Designing a nanobody against 7,8-dihydroneopterin aldolase

Target, 7,8-dihydroneopterin aldolase from Blastochloris: MSGHAGDRLFVTGLTLHAFHGCHAFEAKLGQRFVLDLVLELDLAAAAASDRLEDTASYDAIVEVARDAFCSRRFKLVEAAAGAVADALLAAFERLECVRVTVHKPNAPLEAVFADVGATLVRRRPQS

Starting nanobody: QVQLVESGGGLVQAGGSLRLSCAASGSSVSRYFMGWYRQAPGKQREVVATSTRSGVKYYADSVKGRFTISRDNDKNTVDLQMNNLKPEDTADYYCRAIRWLSDGSYNEYWGQGTQVTVSS

Here is the predicted structure of the unmutated complex.
């Protein structure tokens, strides 16, 4: 029995400019967002073969995530995170689970803070 | 800079097929994240299919299994094969090329579009 529990790829600190938010000036000017991605999949074949075709390329992961995050405007970072997770699951059929964290460090709040954001976890439905 | 010109749209009966082609000039399609998007009158533009530079493909649920995106680096084109067309596929179809930059910004390029009408 193959034990791949805990196998994952990750991308940390993917920095994107986008227009998400509820305020008109956010839609007009945009702001910096940072994404952290954790992708759970069985890596046994890639680990054995050392071949790129047996894994998910970081270039492709980043491109799918960027397009999903930037291709439309969302009011809520939760919705943007969901779109990224869904696109990753759709594009990489071998993914079992995706965790997406969206950071919005420049959120227009009347407060002093280092960061705000949301983490969404999506699992492939059983069937 | 890349310029994109779509072709292949037209009128087709439900259940039929069309092949859209996006011809690129000024740069190779191999340098870009490529996609097909569509917009029906009065609605927001929506993604139909995309291809990363390495060929990883994404399809919207409404077209999965019916549409196929493909690249031809020799002809410098990105095509959308549309099978089993439905009236709800009626829209203007646009080709898009994206190149992300190291500072987190991006360049994007759109074609002028090609109209697809699916009659019942």
């Amino acid at each position: 029995m193959s034990g791949h529990a805990g196998d994952r790829l990750f991308v940390t600190g993917l920095t994107l400019h986008a227009f998400h938010g509820c305020h008109a000036f956010e839609a007009k000017l945009g702001q910096r967002f940072v994404l952290d991605l954790v992708l759970e999949l069985d890596l046994a074949a890639a680990a054995a073969s050392d071949r790129l075709e047996d894994t998910a390329s970081y270039d492709a992961i980043v491109e799918v995530a960027r397009d999903a995050f930037c291709s439309r405007r969302f009011k809520l970072v939760e919705a943007a995170a969901g779109a990224v997770a869904d696109a990753l699951l759709a594009a990489f059929e071998r993914l079992e689970c995706v965790r997406v964290t969206v950071h919005k460090p420049n959120a227009p709040l009347e407060a002093v803070f280092a960061d705000v954001g949301a983490t969404l976890v999506r699992r492939r439905p059983q069937s | 800079q890349v310029q994109l010109v779509e072709s292949g749209g037209g009128l087709v009966q439900a259940g039929g097929s069309l092949r859209l082609s996006c011809a690129a000039s000024g740069s190779s399609v191999s340098r870009y994240f490529m996609g097909w998007y569509r917009q029906a009158p009065g609605k927001q533009r929506e993604v139909v299919a995309t291809s990363t530079r390495s060929g990883v493909k994404y399809y919207a649920d409404s077209v999965k299994g019916r549409f196929t995106i493909s690249r031809d680096n020799d002809k410098n084109t990105v095509d959308l094969q549309m099978n089993n067309l439905k009236p709800e596929d009626t829209a203007d179809y646009y080709c898009r090329a994206i190149r992300w930059l190291s500072d987190g910004s991006y360049n994007e390029y759109w074609g002028q579009g090609t109209q697809v009408t699916v009659s019942s």

The site spans two helical stretches of the target, Ala60 to Ser71 and Ala87 to Ala91, along with the strand from Thr15 to Ala18 and nearby loops. Residues are numbered sequentially along each chain, without an antibody numbering scheme. All structures and outcomes here are computed predictions, and no binding has been measured.

1. The first variant has phenylalanine in place of the binder's Trp100, a CDR3 residue lying against the target's Glu63, Arg66 and Asp67. Does this help or harm predicted binding? It harms it. Phenylalanine meets the same three residues, so the contacts do not explain the loss, though a smaller ring may cover them less well.

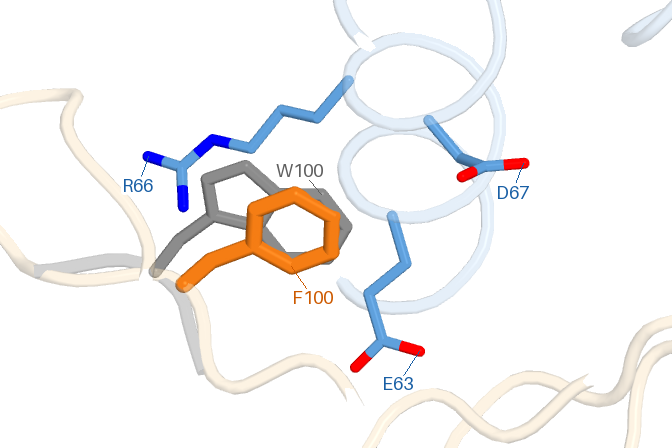
Phenylalanine in place of Trp100 beside the target's Glu63, Arg66 and Asp67, with the old side chain gray, the new one orange and target residues blue. Throughout, dashed lines are the polar contacts of just the one model drawn; only those that persist from model to model count as bonds in the text.

2. This variant of the starting design combines phenylalanine in place of Trp100 with tyrosine in place of Ser105, a CDR3 residue with no consistent target contact. Is the pair neutral for predicted binding? No, it is beneficial, and both edits are carried forward. Tyr105 rests against the target's His17 and hydrogen-bonds to it, while the binder gains backbone hydrogen bonds to Arg66 at positions 101 and 105. Since Phe100 alone is detrimental, the gain appears to come from tyrosine reaching the strand.

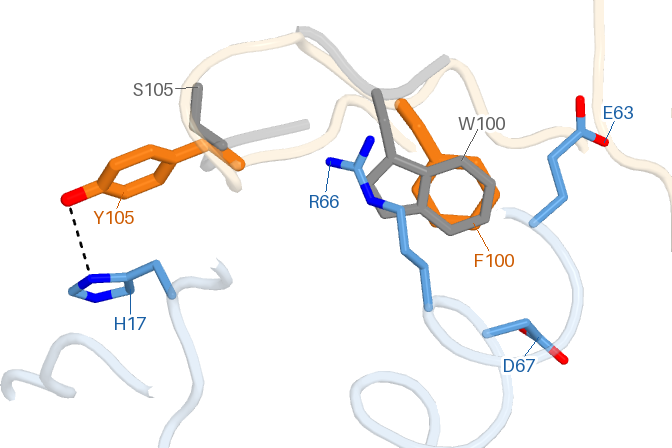
Phenylalanine in place of Trp100 and tyrosine in place of Ser105, with the target's His17, Glu63, Arg66 and Asp67.

3. Valine goes in place of the binder's Phe100, whose ring contacts the target's Glu63, Arg66 and Asp67. Does predicted binding drop? Yes, it drops steeply, and no reliable complex emerges. A short, branched side chain probably cannot cover the helix surface as a ring does.

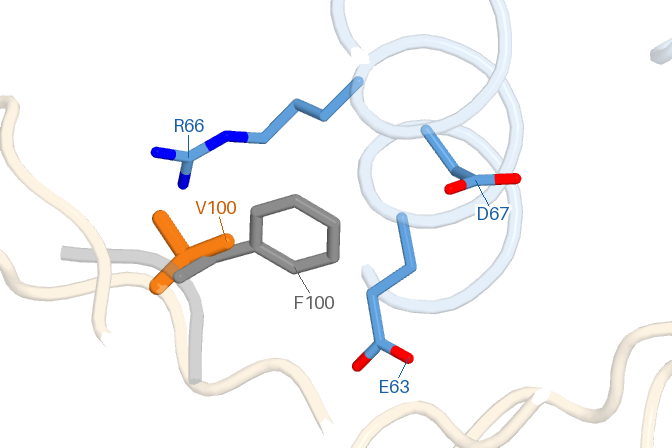
Valine in place of Phe100, overlaid on the earlier design's pose, with the target's Glu63, Arg66 and Asp67.

4. Lysine goes in place of the binder's Thr52, a CDR2 residue touching the target's Ala60 and Glu63. Does computed binding rise? No, it falls sharply, and the binder's placement becomes uncertain. Lysine's charge might seem to suit Glu63, but its length is probably hard to accommodate so close to the helix.

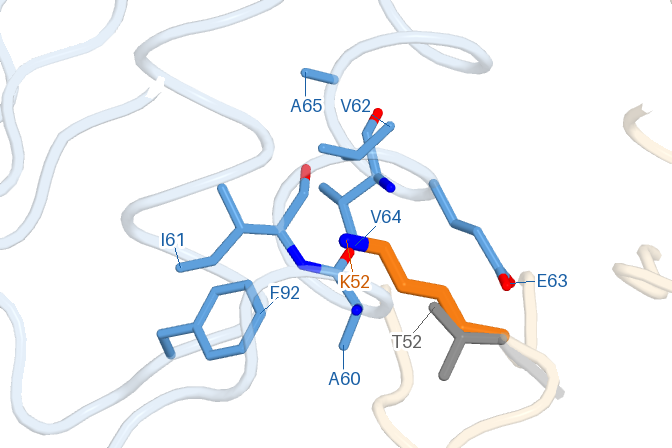
Lysine in place of Thr52, overlaid on the earlier design's pose, with the target's Ala60 to Ala65 and Phe92.

5. Aspartate goes in place of Leu101 in CDR3, where the binder makes a backbone hydrogen bond to the target's Arg66. Is this variant a stronger predicted binder than the best design so far? No, it is much weaker, with no dependable binding position. Aspartate has the same backbone groups, so that bond does not explain the result. The new charge may unsettle the loop or be repelled by the helix's acidic residues.

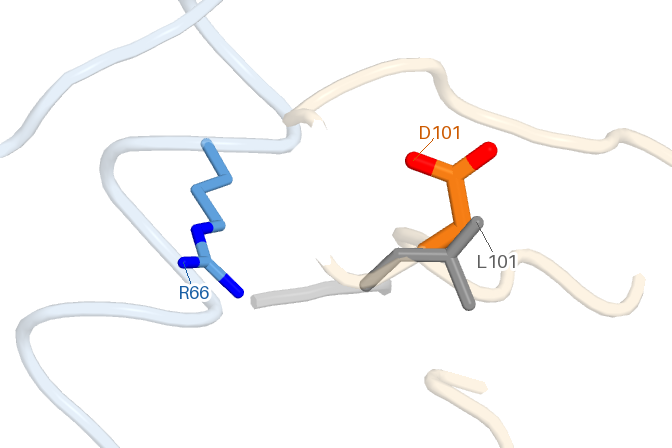
Aspartate in place of Leu101, with the target's Arg66.

6. Serine goes in place of the binder's Phe33, which reaches from CDR1 to lie against the target's Glu63 and Asp67. Is modelled binding helped or harmed? It is helped greatly, and this becomes the best design so far. Ser33 hydrogen-bonds to Asp67. The binder's Thr52 gains a hydrogen bond to Glu63 and Gln44 one to Arg72, while Tyr37 meets Ser71. Thr52 leaves Ala60, and Arg53 keeps only its salt bridge to Glu63. A small hydroxyl probably suits this acidic patch better than a bulky nonpolar ring, letting the surfaces settle together.

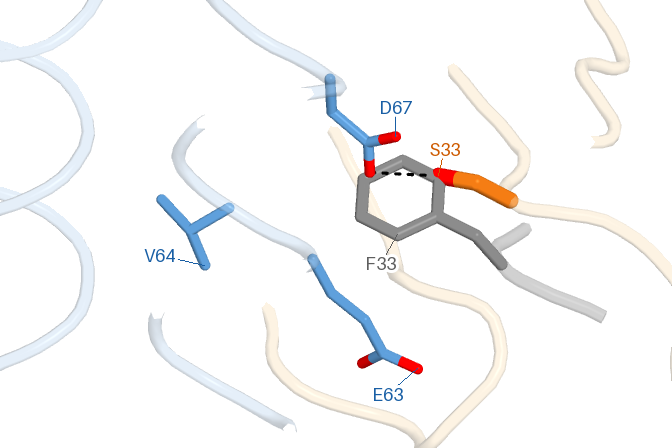
Serine in place of Phe33, with the target's Glu63, Val64 and Asp67.

7. This variant puts tryptophan in place of the binder's Phe100 and aspartate in place of Leu101. Phe100 now contacts the target's Leu16, Arg66, Asp67 and Cys70, while Leu101 has no lasting contact. Are these edits neutral for predicted binding? No, they are highly detrimental, leaving no trustworthy complex. Aspartate is the likelier cause, given its effect in variant 5, but tryptophan is not tested alone in this setting.

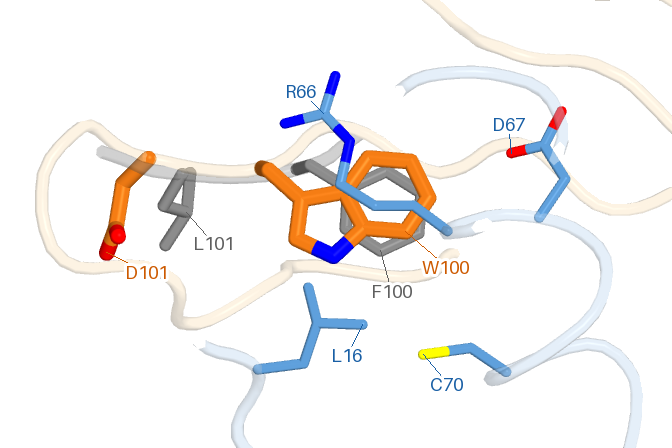
Tryptophan in place of Phe100 and aspartate in place of Leu101, with the target's Leu16, Arg66, Asp67 and Cys70.

8. Lysines go in place of the binder's Ser33, which hydrogen-bonds to the target's Asp67, and Thr50, a CDR2 residue that only grazes it. Does expected binding drop? Yes, it drops a long way, and the binder finds no convincing position. Two long, positive side chains may crowd the helix and repel each other, although their separate effects are unknown.

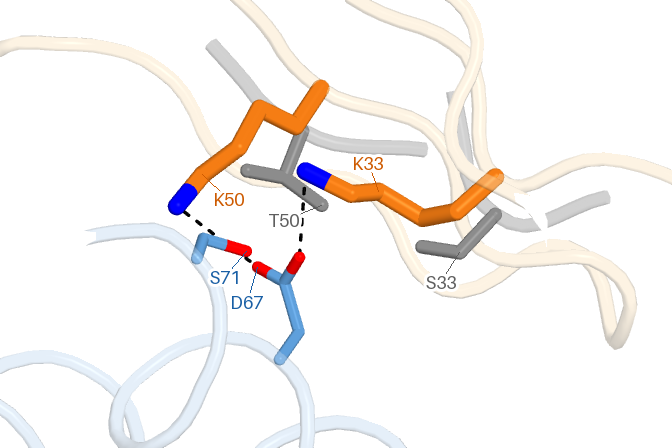
Lysines in place of Ser33 and Thr50, with the target's Asp67 and Ser71.

9. Lysine goes in place of the binder's Arg53, which forms a salt bridge from CDR2 to the target's Glu63. Does predicted binding rise? No, it stays about flat, and Arg53 is retained. Lysine makes only faint contact with Glu63, which suggests that the salt bridge contributes little.

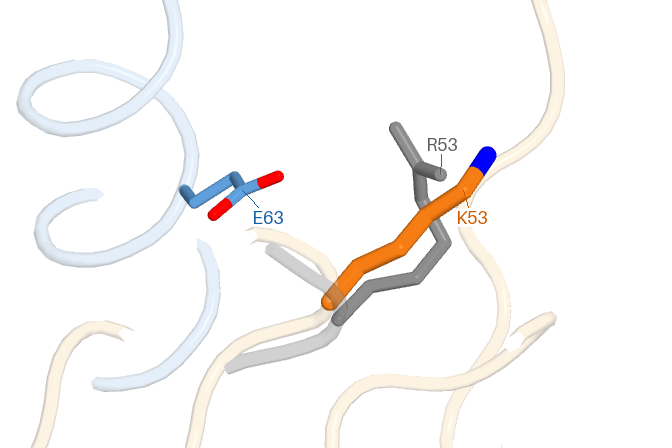
Lysine in place of Arg53, with the target's Glu63.

10. Serine returns in place of the binder's Tyr105, which lies against the target's His17 and hydrogen-bonds to it. Is this a stronger computed binder than the best design so far? No, it is far weaker. Serine hardly reaches His17. Despite some new contacts, the binder's Gln44 loses Arg72, Tyr58 loses Val64 and Ala87, and Arg53 comes near the like-charged Arg66. Together with variant 2, this suggests that tyrosine anchors the whole arrangement.

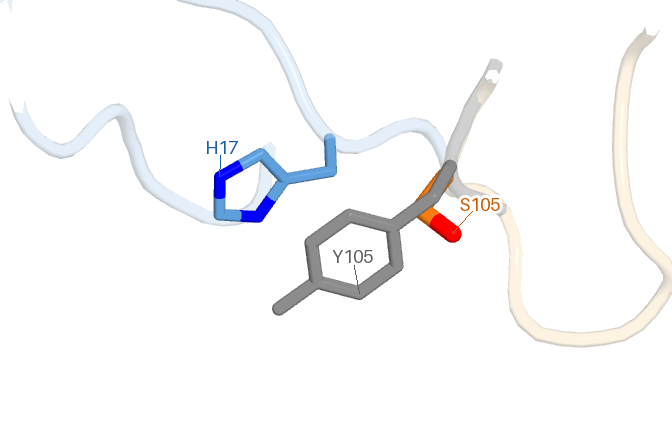
Serine in place of Tyr105, with the target's His17.

11. Glutamine goes in place of the binder's Tyr106, a CDR3 residue resting on the target's Cys70. Does that help or harm predicted binding? It harms it. Glutamine hydrogen-bonds to the backbone of His17 and the binder's Val56 meets Ala91, but contacts from Tyr37 to Ser71, Gln44 to Arg72 and Tyr58 to Val64 disappear. The new bond apparently cannot make up for an aromatic ring over Cys70.

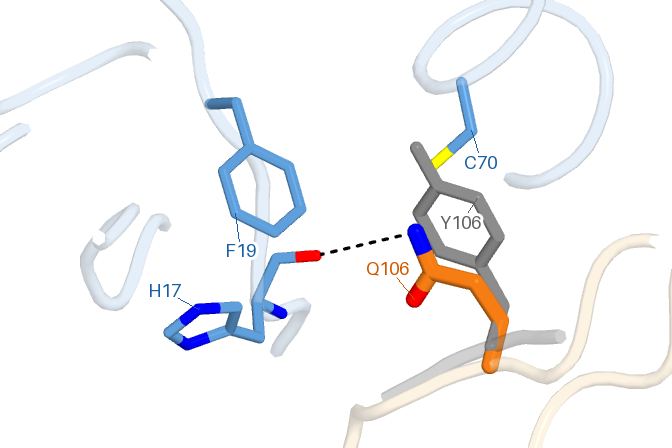
Glutamine in place of Tyr106, with the target's His17, Phe19 and Cys70.

12. This variant has asparagine in place of Ser54 in the binder's CDR2 and leucine in place of Phe100. Ser54 hydrogen-bonds to the target's Glu63, and Phe100 contacts Leu16, Arg66, Asp67 and Cys70. Is the change neutral for modelled binding? No, it is severely detrimental. The binder shifts, Asn54 merely brushes Ser57 and Ala60, Leu100 keeps only Arg66, and Thr52 loses its hydrogen bond to Glu63. Either edit could be responsible, as both give up contacts.

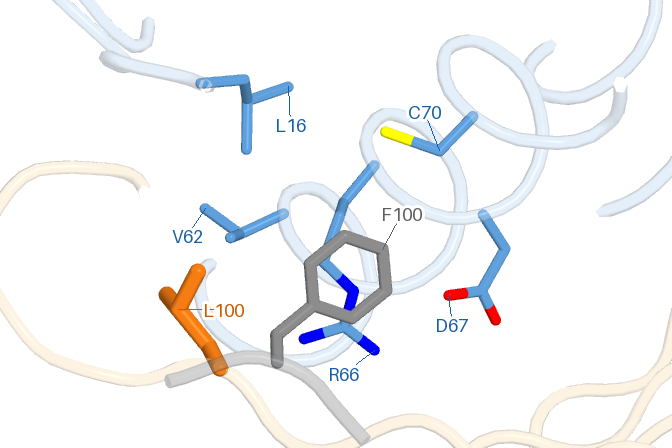
Leucine in place of Phe100, with the target's Leu16, Val62, Arg66, Asp67 and Cys70.

13. Phenylalanine goes in place of Tyr59 in the binder's CDR2, and methionine in place of Arg96 in CDR3. Tyr59 skims the target's Ala90, while Arg96 hydrogen-bonds to the backbone of Cys70. Does predicted binding drop? Yes, it drops heavily, with no reliable arrangement of the chains. Methionine cannot supply arginine's hydrogen bonds or charge, making it the more plausible cause, but neither edit is tested alone.

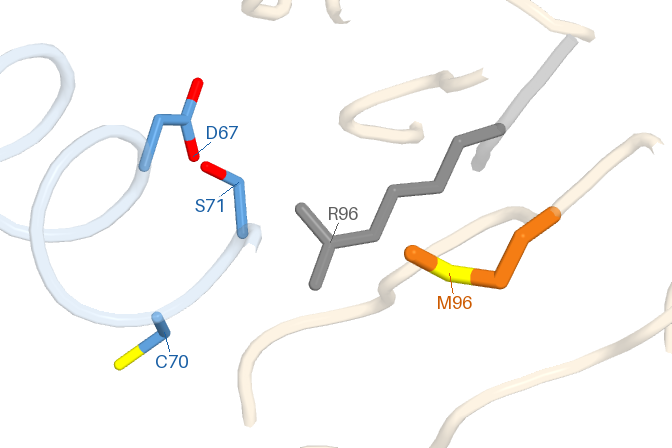
Methionine in place of Arg96, with the target's Asp67, Cys70 and Ser71.

14. Tyrosine goes in place of the binder's Phe100, which sits among the target's Leu16, Arg66, Asp67 and Cys70. Does expected binding rise? No, it falls. Tyrosine still touches Leu16 and Arg66, and it hydrogen-bonds to Asp67 and to the backbone of Arg66 and Asp67. However, it loses Cys70, and the binder's Tyr58 loses Val64 and Ala91. Accommodating the hydroxyl may cost more in fit than the bonds return.

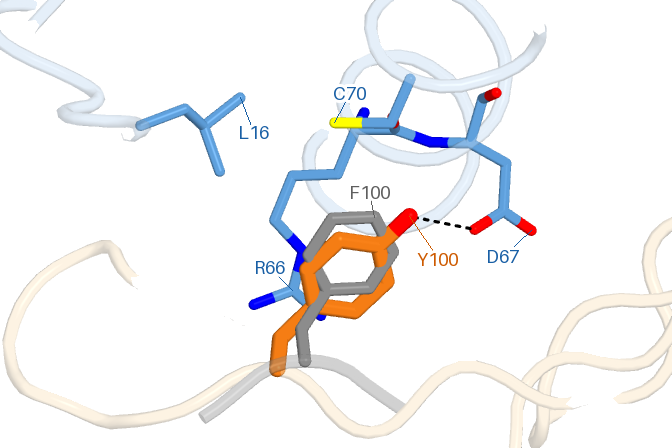
Tyrosine in place of Phe100, with the target's Leu16, Arg66, Asp67 and Cys70.

15. Leucine goes in place of the binder's Glu108, a CDR3 residue without a persistent target contact. Is this a stronger predicted binder than the best design so far? Yes, it is stronger, and the edit is kept. Leucine only lightly touches the target's Cys70 and Ser71. The binder's framework gains a hydrogen bond from Tyr37 to Ser71, a backbone hydrogen bond from Arg45 to Arg72 and a salt bridge from Lys64 to Glu93, while Arg96 loses its bond to Cys70. The benefit seems indirect, perhaps because removing a charge lets the framework sit closer.

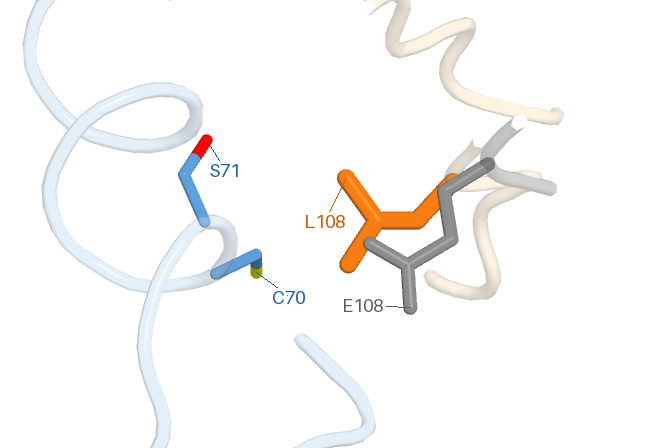
Leucine in place of Glu108, with the target's Cys70 and Ser71.

16. This variant has aspartate in place of the binder's Thr50, which lightly touches the target's Asp67, and arginine in place of Thr52, which rests on Glu63 and hydrogen-bonds to it. Do the edits help or harm computed binding? They harm it badly. Arg52 contacts Glu63 and Val64 and forms a salt bridge with Asp67, but Asp50 brings a like charge close to Asp67. The binder's Arg96 and Lys64 lose their salt bridges, and Tyr58 leaves Val64. Repulsion and crowding could both contribute.

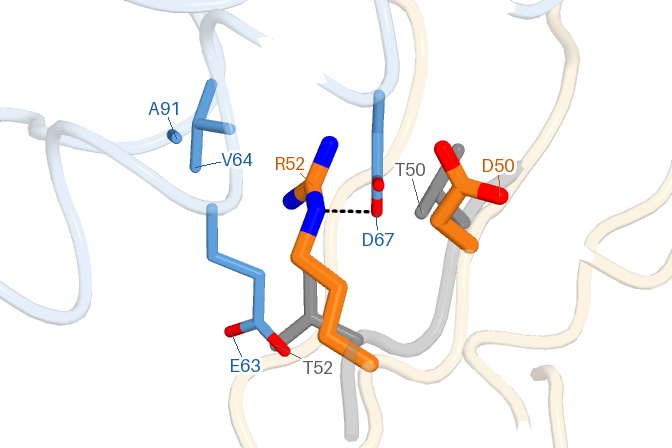
Aspartate in place of Thr50 and arginine in place of Thr52, with the target's Glu63, Val64, Asp67 and Ala91.

17. Tryptophan goes in place of the binder's Thr52, the residue touching and hydrogen-bonding to the target's Glu63. Is this edit neutral for predicted binding? No, it is detrimental. Tryptophan spreads across Glu63, Val64 and Asp67, hydrogen-bonding to Asp67, and the binder's Ser54 and Val56 pick up contacts. Yet Ser33 loses its bond to Asp67, and Tyr37 parts from Ser71. As with lysine and arginine, a large side chain here seems to disturb the surrounding fit.

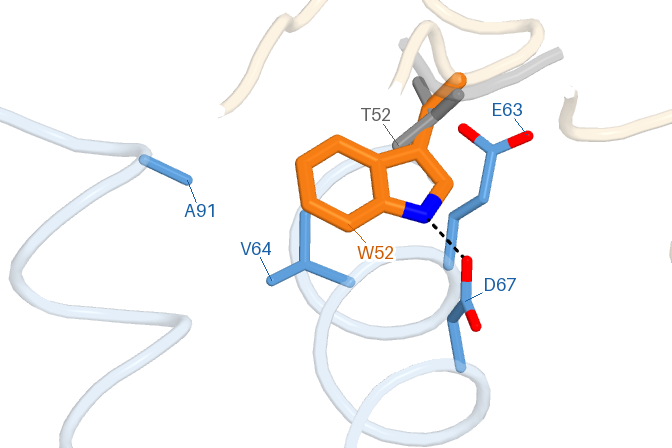
Tryptophan in place of Thr52, with the target's Glu63, Val64, Asp67 and Ala91.

The best design overall is variant 15, carrying Ser33, Phe100, Tyr105 and Leu108. It has a confidently modelled interface and is predicted to bind far better than the starting nanobody.

Its sequence: QVQLVESGGGLVQAGGSLRLSCAASGSSVSRYSMGWYRQAPGKQREVVATSTRSGVKYYADSVKGRFTISRDNDKNTVDLQMNNLKPEDTADYYCRAIRFLSDGYYNLYWGQGTQVTVSS

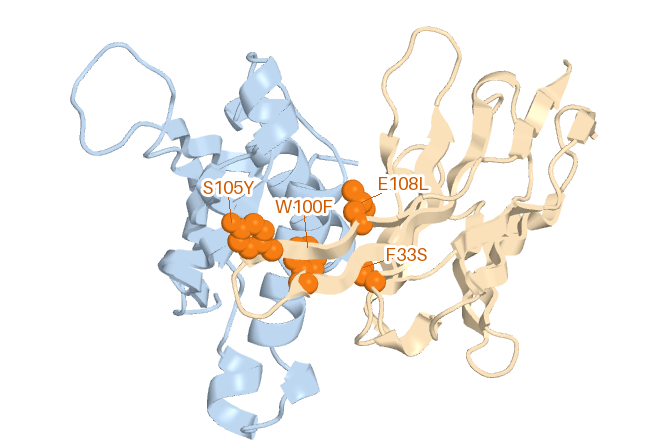
The whole final complex, with the target pale blue, the binder pale orange and side chains that differ from the start as orange spheres.

Against the target's acidic Glu63 and Asp67, the predictions favor small hydroxyl side chains, as in the binder's Ser33, Thr52 and Ser54, with Arg96 supplying a salt bridge to Asp67. Around that polar center they favor aromatic rings: Phe100 among the target's Leu16, Arg66, Asp67 and Cys70, Tyr105 on His17, and Tyr106 on Phe19 and Cys70. The binder's Tyr58 also covers Val64 and the alanines of the second helix. At binder position 108, leucine is preferred to glutamate, alongside framework contacts with the target's Ser71, Arg72 and Glu93.

The predictions disfavor bulk at binder positions 33 and 52, aspartate at 101, valine or tyrosine at 100, and loss of the rings at 105 and 106. Charged replacements at 50 also fare poorly, though they appear only alongside other edits. An added hydrogen bond or salt bridge is not favored when it comes at the expense of the neighboring contacts.